Scientist: The target is a four helix bundle protein from the Microgenomates group: MAEPVQKTSYKNLIVYQKAKALTTDVLSYFSEHKLPYTKEFLIRQLFRSVSSVGANIAEGYGRHYQGSLRQFFAIARGSSFESDYWLEILQEMGEFDGKIISDFINRNTELSKMLTSLMKKTDVSRQ

The starting antibody Fv, numbered sequentially along each chain, is: VH: QVQLVQSGAEVKKPGASVKVSCKASGYTFTSYLMHWVRQAPGQGLEWMGYIFPRIGITKYNEKFKGKATMTSDTSASTAYMELSSLRSDDTAVYYCARRSDDSHGLGYWGQGTTVTVSS VL: DIVMTQSPSTLSASVGDRVTITCKASQSVSRYFAWYQQKPGKAPKLLISDASKLQSGVPSRFSGSGSGTEFTLTISSLQPDDFATYFCQQRSNPYITFGQGTKLEIK

Predicted complex (target, then binder):
Amino acid sequence: MAEPVQKTSYKNLIVYQKAKALTTDVLSYFSEHKLPYTKEFLIRQLFRSVSSVGANIAEGYGRHYQGSLRQFFAIARGSSFESDYWLEILQEMGEFDGKIISDFINRNTELSKMLTSLMKKTDVSRQ
Amino acid sequence: QVQLVQSGAEVKKPGASVKVSCKASGYTFTSYLMHWVRQAPGQGLEWMGYIFPRIGITKYNEKFKGKATMTSDTSASTAYMELSSLRSDDTAVYYCARRSDDSHGLGYWGQGTTVTVSS
Amino acid sequence: DIVMTQSPSTLSASVGDRVTITCKASQSVSRYFAWYQQKPGKAPKLLISDASKLQSGVPSRFSGSGSGTEFTLTISSLQPDDFATYFCQQRSNPYITFGQGTKLEIK
């Protein structure tokens, strides 16, 4: 009756869709804006961490029987926390549109909250 | 294929306003800044500002604050630029533009909209 | 504000010539620097980004170089299709600034 959760279901998760949309927007926005060479690594670190949120959700579904889906939700949340750090640094530099950075921060916080909720649901279903 | 198609030429009298449209296709409209650039007759290019359609946030070149208002309609994949209190020195071609896929340069341009302000 | 000054303003040249257009910034700018070609009645066309990165479909006779305050566009062997106006562009977050243009005319 029910399709196994690890098939194509992760692409239907709202948290996955929002993580992917945030990654796309972050990549597009920061691809247009310059930083001095010595600071460019901040943008690269953000790109790696923000893209890892969705990637770790997908990996968790790919490893359902071998590991724990909760473990990969936790890793994804860790990537979201790292993204929060880089976004705060970039915001405090004052060289970017602060309203756009605040939007990214708010969306990233939503991801962290959704991942926390999914981790709790995974614990409850195991009893 | 990314395409930007602008509204047609406009002739206006001083004091009027005009709203230029830029309809986008071939990409996720909401994920890219839309830039506006003007070119007065026989002159160079001037960047006017941008809008980020997903969140509606704009940034203006200070020269055009109070003159230009940039908006978008995400359901129609269309950006708009309105010029108010038109003067003869607002006569120009107005372009919408988006960055190229893999660089910072403006790789995609609309065909331009000529706005002529004359009495 | 960063001022971008192109030289020369007008350049007369013949098919086959090597031509060089220079763009000087009033302050040091990043390699987020681009060159555009514009023909009458047409939108600008991006030729080069990142100071030296040739865009897809642009002939290899076009090249760009430079850093800091001075950037150069070179056409190694001028073709009839190359007679146009050329603009440089820099990006200084959040602003974009264009040079005033160089008109390349047939001699």
């Amino acid at each position: 009756m029910a399709e196994p959760v690890q098939k194509t279901s992760y692409k239907n998760l709202i948290v996955y869709q929002k993580a992917k949309a945030l990654t796309t927007d972050v990549l597009s926005y920061f691809s247009e804006h310059k930083l001095p060479y010595t600071k460019e690594f901040l943008i690269r670190q953000l790109f790696r961490s923000v893209s890892s949120v969705g990637a770790n959700i997908a990996e968790g579904y790919g490893r359902h029987y071998q590991g724990s889906l909760r473990q990969f939700f936790a890793i994804a949340r860790g990537s979201s926390f790292e993204s929060d750090y880089w976004l705060e640094i970039l915001q405090e530099m004052g060289e970017f549109d602060g309203k756009i950075i605040s939007d990214f921060i708010n969306r990233n916080t939503e991801l962290s909250k959704m991942l926390t909720s999914l981790m709790k649901k995974t614990d409850v279903s195991r009893q | 294929q990314v395409q930007l198609v602008q509204s047609g030429a406009e002739v206006k009298k001083p004091g009027a306003s005009v709203k230029v449209s830029c309809k986008a296709s071939g990409y996720t409209f909401t994920s890219y800044l839309m830039h506006w650039v003007r070119q007065a007759p026989g002159q160079g290019l001037e960047w006017m500002g941008y809008i980020f359609p997903r969140i509606g946030i704009t940034k203006y070149n200070e020269k055009f604050k109070g003159k230009a208002t940039m908006t978008s309609d995400t359901s129609a994949s269309t950006a708009y630029m309105e010029l108010s209190s038109l003067r003869s020195d607002d006569t120009a071609v107005y372009y919408c533009a988006r960055r190229s896929d893999d660089s910072h340069g403006l790789g995609y341009w609309g065909q331009g909209t000529t706005v002529t302000v004359s009495s | 504000d960063i001022v971008m000054t192109q030289s020369p303003s007008t350049l007369s040249a013949s098919v086959g010539d090597r031509v060089t257009i220079t763009c000087k910034a009033s302050q040091s700018v990043s390699r987020y620097f681009a060159w555009y070609q514009q023909k009458p009645g047409k939108a600008p066309k991006l030729l080069i980004s990142d100071a030296s990165k040739l865009q897809s479909g642009v002939p290899s006779r076009f090249s760009g170089s430079g850093s800091g305050t001075e950037f150069t566009l070179t056409i190694s062997s001028l073709q009839p299709d190359d007679f146009a106006t050329y603009f440089c562009q820099q990006r200084s977050n959040p602003y974009i600034t264009f040079g005033q243009g160089t008109k390349l005319e047939i001699k």

Colleague: All the structures and binding changes here are computed predictions, not experimental observations.

Scientist: What happens with heavy-chain Phe52Asn + light-chain Arg91Asn?

Colleague: The design underperforms badly in silico. At the start, Phe52 in CDR-H2 rests against the target's Asp25, Ile100 and Phe104, while Arg91 in CDR-L3 forms a salt bridge with target Glu32 and hydrogen-bonds to its backbone. With ring and charge gone, no reliable binding arrangement emerges. Either swap could be responsible.

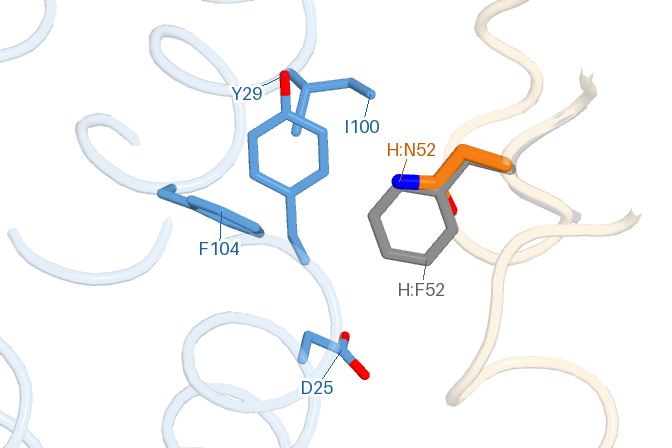
Heavy-chain Phe52Asn is overlaid on the earlier pose, with the old side chain gray, the new one orange, and target Asp25, Tyr29, Ile100 and Phe104 blue. Only one of the repeated predictions is pictured each time, with dashes for its possible hydrogen bonds; the text follows the consensus of the predictions, so the two can differ.

Scientist: And light-chain Arg91Ser alone?

Colleague: That is a large predicted loss, and the antibody's placement becomes uncertain. Serine is short and uncharged, so it presumably cannot replace arginine's hold on target Glu32.

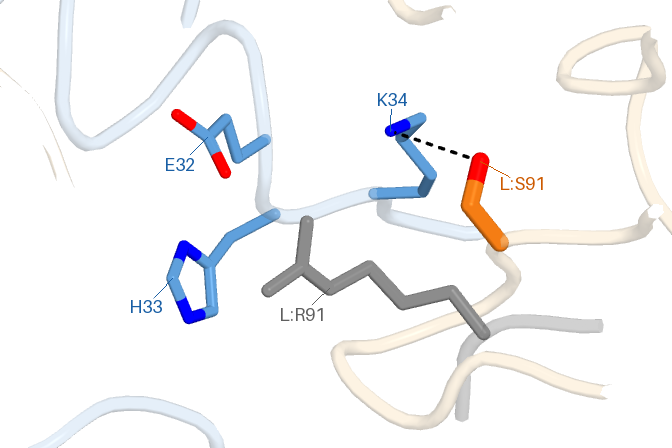
Light-chain Arg91Ser is shown with target Glu32, His33 and Lys34.

Scientist: What about light-chain Arg91Tyr?

Colleague: It comes out far behind in the prediction, again without a dependable complex. Tyrosine offers bulk and a hydrogen-bonding group, which suggests that target Glu32 needs the positive charge too.

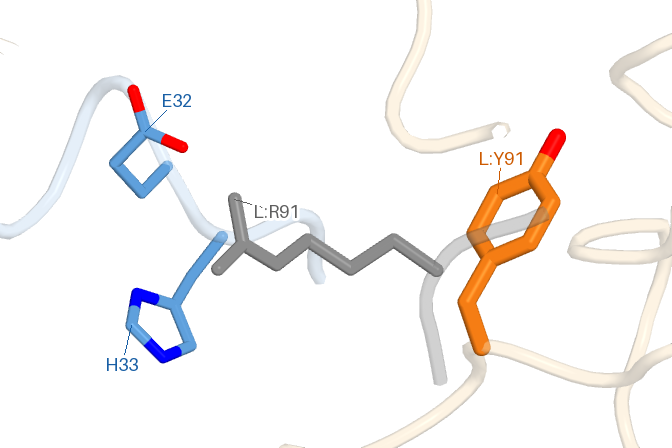
Light-chain Arg91Tyr appears beside target Glu32 and His33.

Scientist: How does light-chain Pro94Asn, in the same loop, fare?

Colleague: The modelled interaction gets much weaker. Proline only grazes target His33, and the variant cannot be placed reliably, so the contacts don't explain the drop.

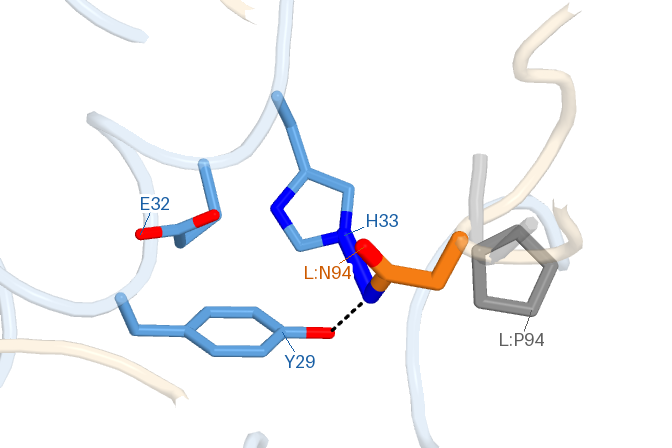
Light-chain Pro94Asn is drawn with target Tyr29, Glu32 and His33.

Scientist: And light-chain Ser30His + Pro94Asp?

Colleague: This design outperforms the start in silico and becomes the running best. In CDR-L1, Ser30 only brushes target Lys34, whereas His30 lies against target Pro36. Asp94 hydrogen-bonds to the target's Tyr29 and His33, despite the like charge of its nearby Asp97. Light-chain Tyr32 also gains contact with target Leu35, though heavy-chain Phe52 loses target Ile100. A closer fit along the target's loop may explain the gain, but neither swap can be credited alone.

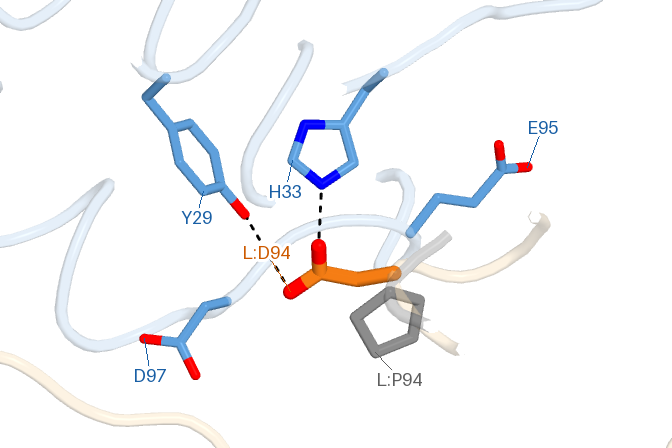
Light-chain Pro94Asp is shown among target Tyr29, His33, Glu95 and Asp97.

Scientist: With those carried forward, what does light-chain Arg91Ser do?

Colleague: It is again predicted to be strongly deleterious, leaving no trustworthy pose. The added loop contacts apparently cannot make up for the salt bridge to target Glu32.

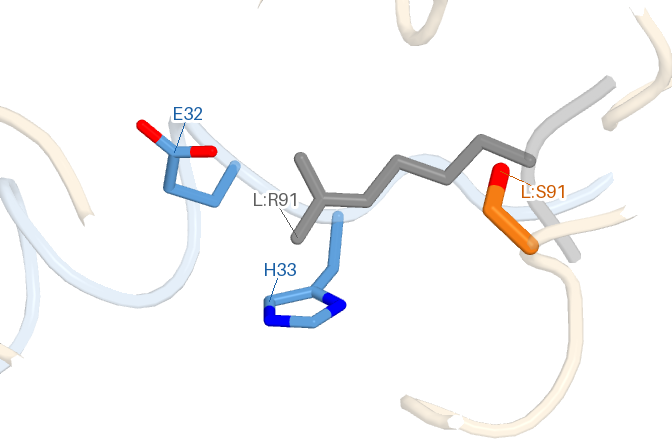
Light-chain Arg91Ser appears with target Glu32 and His33.

Scientist: What about heavy-chain His35Asn + Lys59Asn?

Colleague: The pair falls far behind the running best in the prediction. His35 in CDR-H1 hydrogen-bonds to target Glu32, while Lys59 in CDR-H2 has only marginal contact with target Asp97. Asparagine may be too short to reach that glutamate, but the new arrangement is uncertain and the swaps aren't separated.

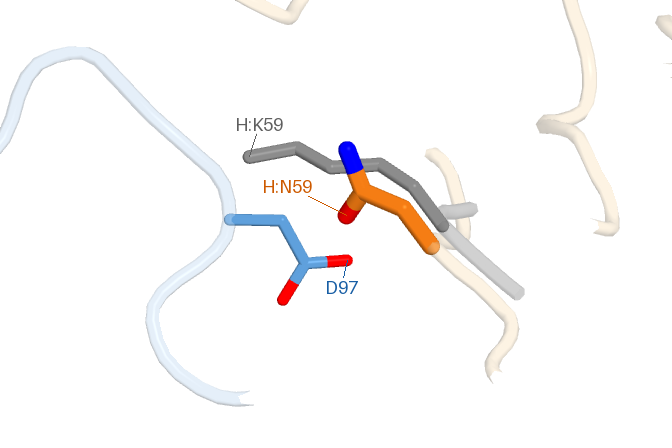
Heavy-chain Lys59Asn is drawn beside target Asp97.

Scientist: And heavy-chain Thr58Ala, in CDR-H2?

Colleague: That is a predicted gain, and it joins the running best. Both residues hydrogen-bond to target Lys99 through their own backbone, so the benefit seems indirect. Heavy-chain Tyr50 gains a hydrogen bond to target Tyr29, and heavy-chain Phe52 regains target Ile100, although light-chain Arg91 loses its bond to the backbone of target Glu32. Perhaps the smaller side chain lets CDR-H2 settle better.

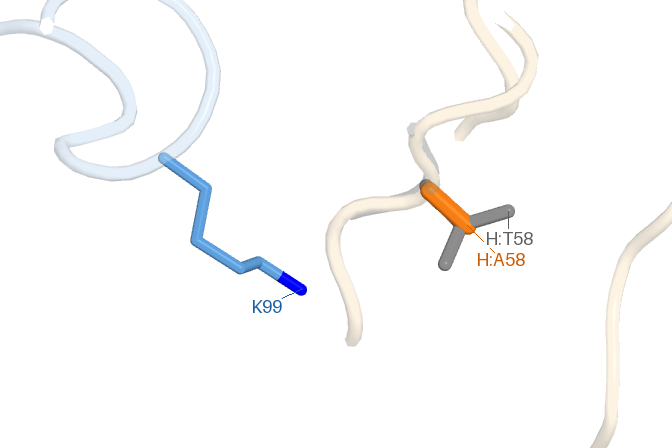
Heavy-chain Thr58Ala is shown next to target Lys99.

Scientist: How does heavy-chain Phe52His + light-chain His30Leu compare?

Colleague: It underperforms by a wide margin in silico. His52 stays against the target's Asp25 and Tyr29 and hydrogen-bonds to its Ser28 and Asp25 backbone. However, both His52 and heavy-chain Ile55 lose target Ile100. Leu30 makes no lasting contact, where histidine skims target Pro36. Polar bonds may be a poor trade for covering a hydrophobic patch, though either swap could contribute.

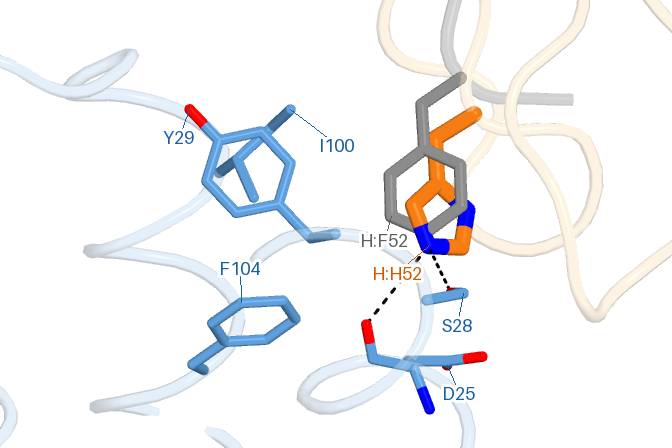
Heavy-chain Phe52His appears among target Asp25, Ser28, Tyr29, Ile100 and Phe104.

Scientist: What does heavy-chain Arg99Asn do in CDR-H3?

Colleague: The modelled interaction gets far weaker. Arg99 lies along the target's Ser31 and Glu32 and forms a salt bridge with the latter. Asparagine lacks both the reach and the charge, which probably explains why no convincing complex forms.

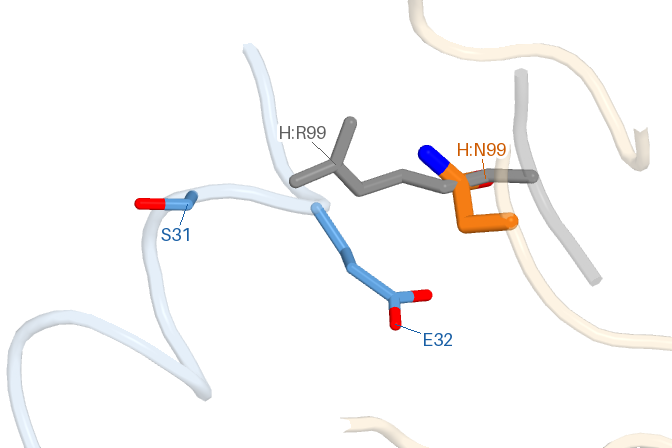
Heavy-chain Arg99Asn is drawn with target Ser31 and Glu32.

Scientist: And heavy-chain Ile57Gln, in CDR-H2?

Colleague: It comes out behind in the prediction. Glutamine keeps isoleucine's contacts with target Lys99 and Ile100 and adds a hydrogen bond to target Asp97. But heavy-chain Tyr50 and Ala58 lose their hydrogen bonds to the target, and heavy-chain Lys59 no longer rests on Asp97. A branched hydrophobic residue may seat this loop better.

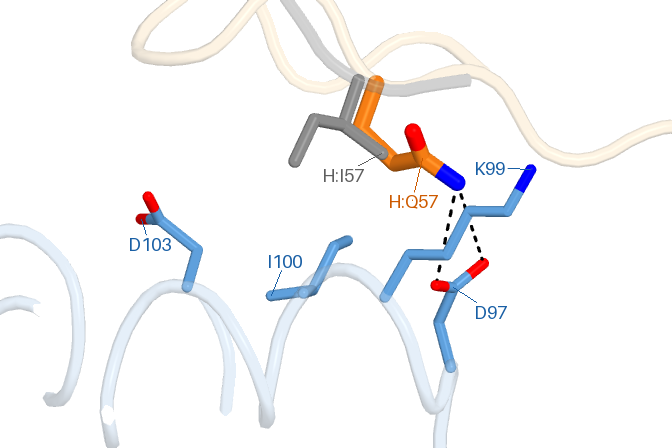
Heavy-chain Ile57Gln is shown with target Asp97, Lys99, Ile100 and Asp103.

Scientist: What about light-chain His30Tyr?

Colleague: It is predicted to be neutral, so histidine stays. The larger ring meets target Pro36 more fully, and hydrogen bonds to the target's backbone appear elsewhere. Those extra contacts bring no clear advantage.

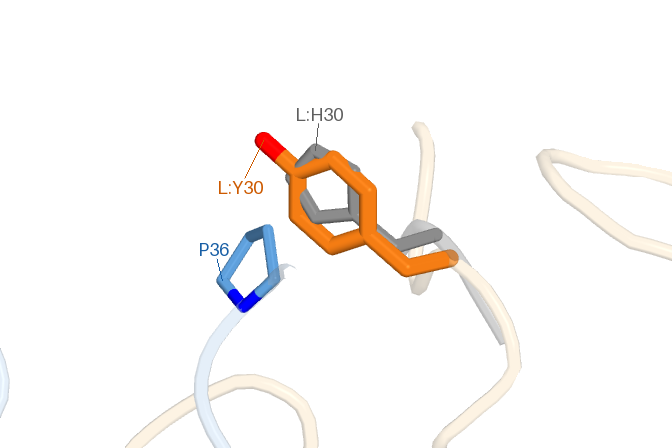
Light-chain His30Tyr appears beside target Pro36.

Scientist: How does heavy-chain Tyr32Leu + Leu33Tyr fare in CDR-H1?

Colleague: It brings a large predicted loss, with no reliable placement. Tyr32 has no consistent target contact, but Leu33 sits against target Glu32. A tyrosine there might crowd the glutamate, although the swap at 32 could also disturb the loop.

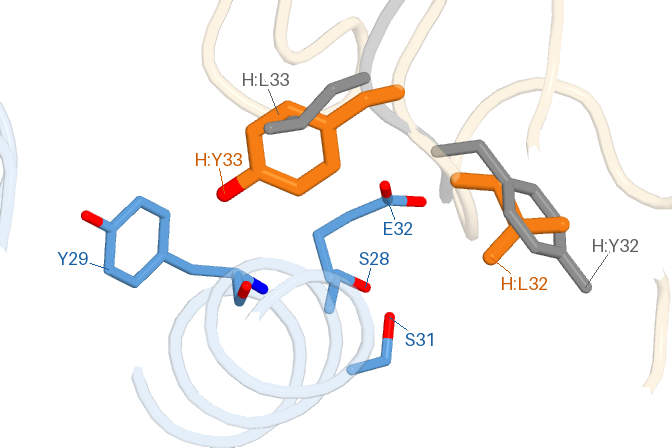
Heavy-chain Tyr32Leu + Leu33Tyr is drawn with target Ser28, Tyr29, Ser31 and Glu32.

Scientist: And heavy-chain Leu33Gln by itself?

Colleague: That is predicted to be strongly deleterious too, and the pose is again uncertain. Glutamine is near leucine in size but polar. Both designs fit the idea that the space beside target Glu32 suits a compact, nonpolar side chain.

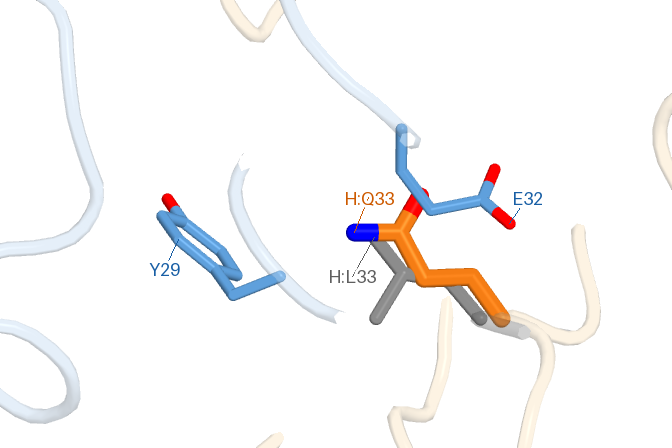
Heavy-chain Leu33Gln is shown near target Tyr29 and Glu32.

Scientist: What happens with light-chain Asp50Glu + Asn93Tyr?

Colleague: The design underperforms in silico. In CDR-L2, Glu50 loses aspartate's faint contact with target Lys34. In CDR-L3, Asn93 just reaches target Glu95, whereas tyrosine spreads across the target's Leu35, Pro36, Met93, Glu95 and Phe96. Light-chain Arg31 also gains a salt bridge to target Glu40. Yet heavy-chain Arg99 loses target Ser31, and target His33 loses its packing with heavy-chain His104 and its hydrogen bond to light-chain Asp94. The pair may gain at the edge by unsettling the centre.

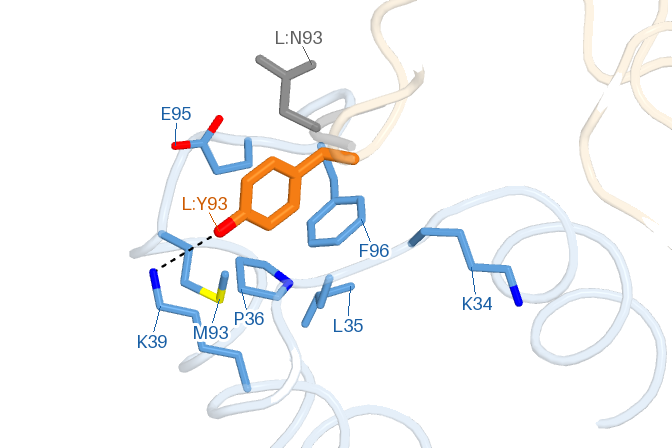
Light-chain Asn93Tyr is shown with the old binder overlaid on the new pose, near target Leu35, Pro36, Met93, Glu95 and Phe96.

Scientist: And light-chain Tyr32Phe, in CDR-L1?

Colleague: It comes out far ahead in the prediction and is kept. Removing the hydroxyl gives up a hydrogen bond to the backbone of target Leu35, but the ring now covers target Pro36 as well as Lys34 and Leu35. Heavy-chain His104 and light-chain Arg91 gain hydrogen bonds to the target's backbone at Ser31 and Glu32, respectively. Light-chain Asp94 loses its bonds to target Tyr29 and His33, and heavy-chain Ala58 its bond to target Lys99. The less polar ring probably seats the target's loop well enough to outweigh those losses.

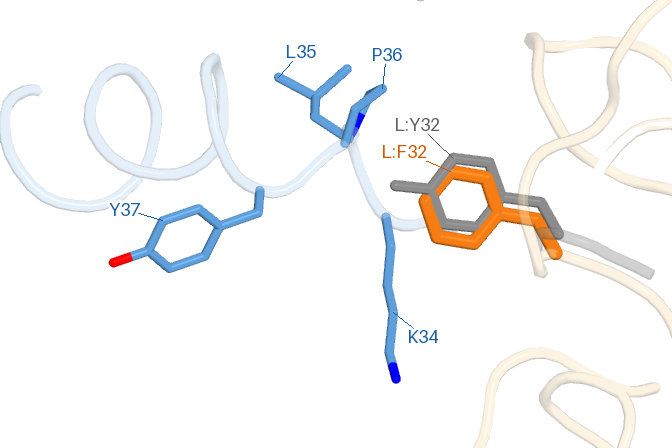
Light-chain Tyr32Phe appears with target Lys34, Leu35, Pro36 and Tyr37.

Scientist: Which design is best overall?

Colleague: The one carrying heavy-chain Thr58Ala and light-chain Ser30His + Tyr32Phe + Pro94Asp. It far outperforms the start in silico, with a confidently predicted interface. Its sequence is: VH: QVQLVQSGAEVKKPGASVKVSCKASGYTFTSYLMHWVRQAPGQGLEWMGYIFPRIGIAKYNEKFKGKATMTSDTSASTAYMELSSLRSDDTAVYYCARRSDDSHGLGYWGQGTTVTVSS VL: DIVMTQSPSTLSASVGDRVTITCKASQSVHRFFAWYQQKPGKAPKLLISDASKLQSGVPSRFSGSGSGTEFTLTISSLQPDDFATYFCQQRSNDYITFGQGTKLEIK

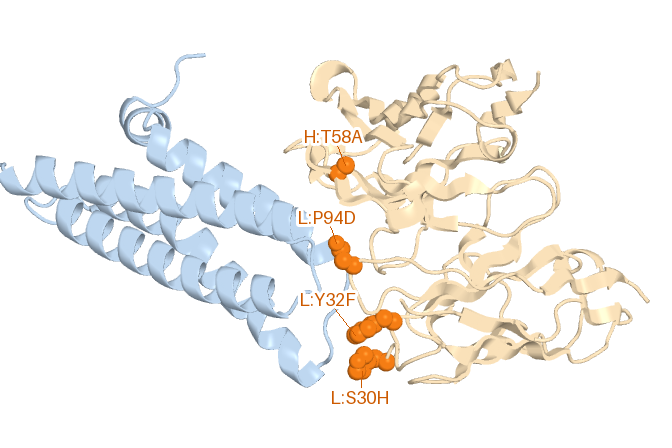
The whole final complex shows the target pale blue and the binder pale orange, with side chains that differ from the start as orange spheres.

Scientist: So what does this target want from a binder?

Colleague: The predictions favor surrounding target Glu32 with long, positive side chains, heavy-chain Arg99 and light-chain Arg91, alongside a compact hydrophobe at heavy-chain 33 and probably a hydrogen-bonding histidine at heavy-chain 35.

Around target Tyr29, Ile100 and Phe104, they favor hydrophobic cover from heavy-chain Ile57 and probably Phe52, with alanine preferred to threonine at heavy-chain 58. Along the target's Lys34 to Pro36 loop, they favor phenylalanine at light-chain 32 and accept histidine or tyrosine at light-chain 30. Light-chain Asp94 is supported only as part of a pair.

They argue against removing either arginine, making heavy-chain 33 or 57 polar, or placing asparagine at light-chain 94. Extra hydrogen bonds or bulk at the edge are not expected to help when they disturb the central packing.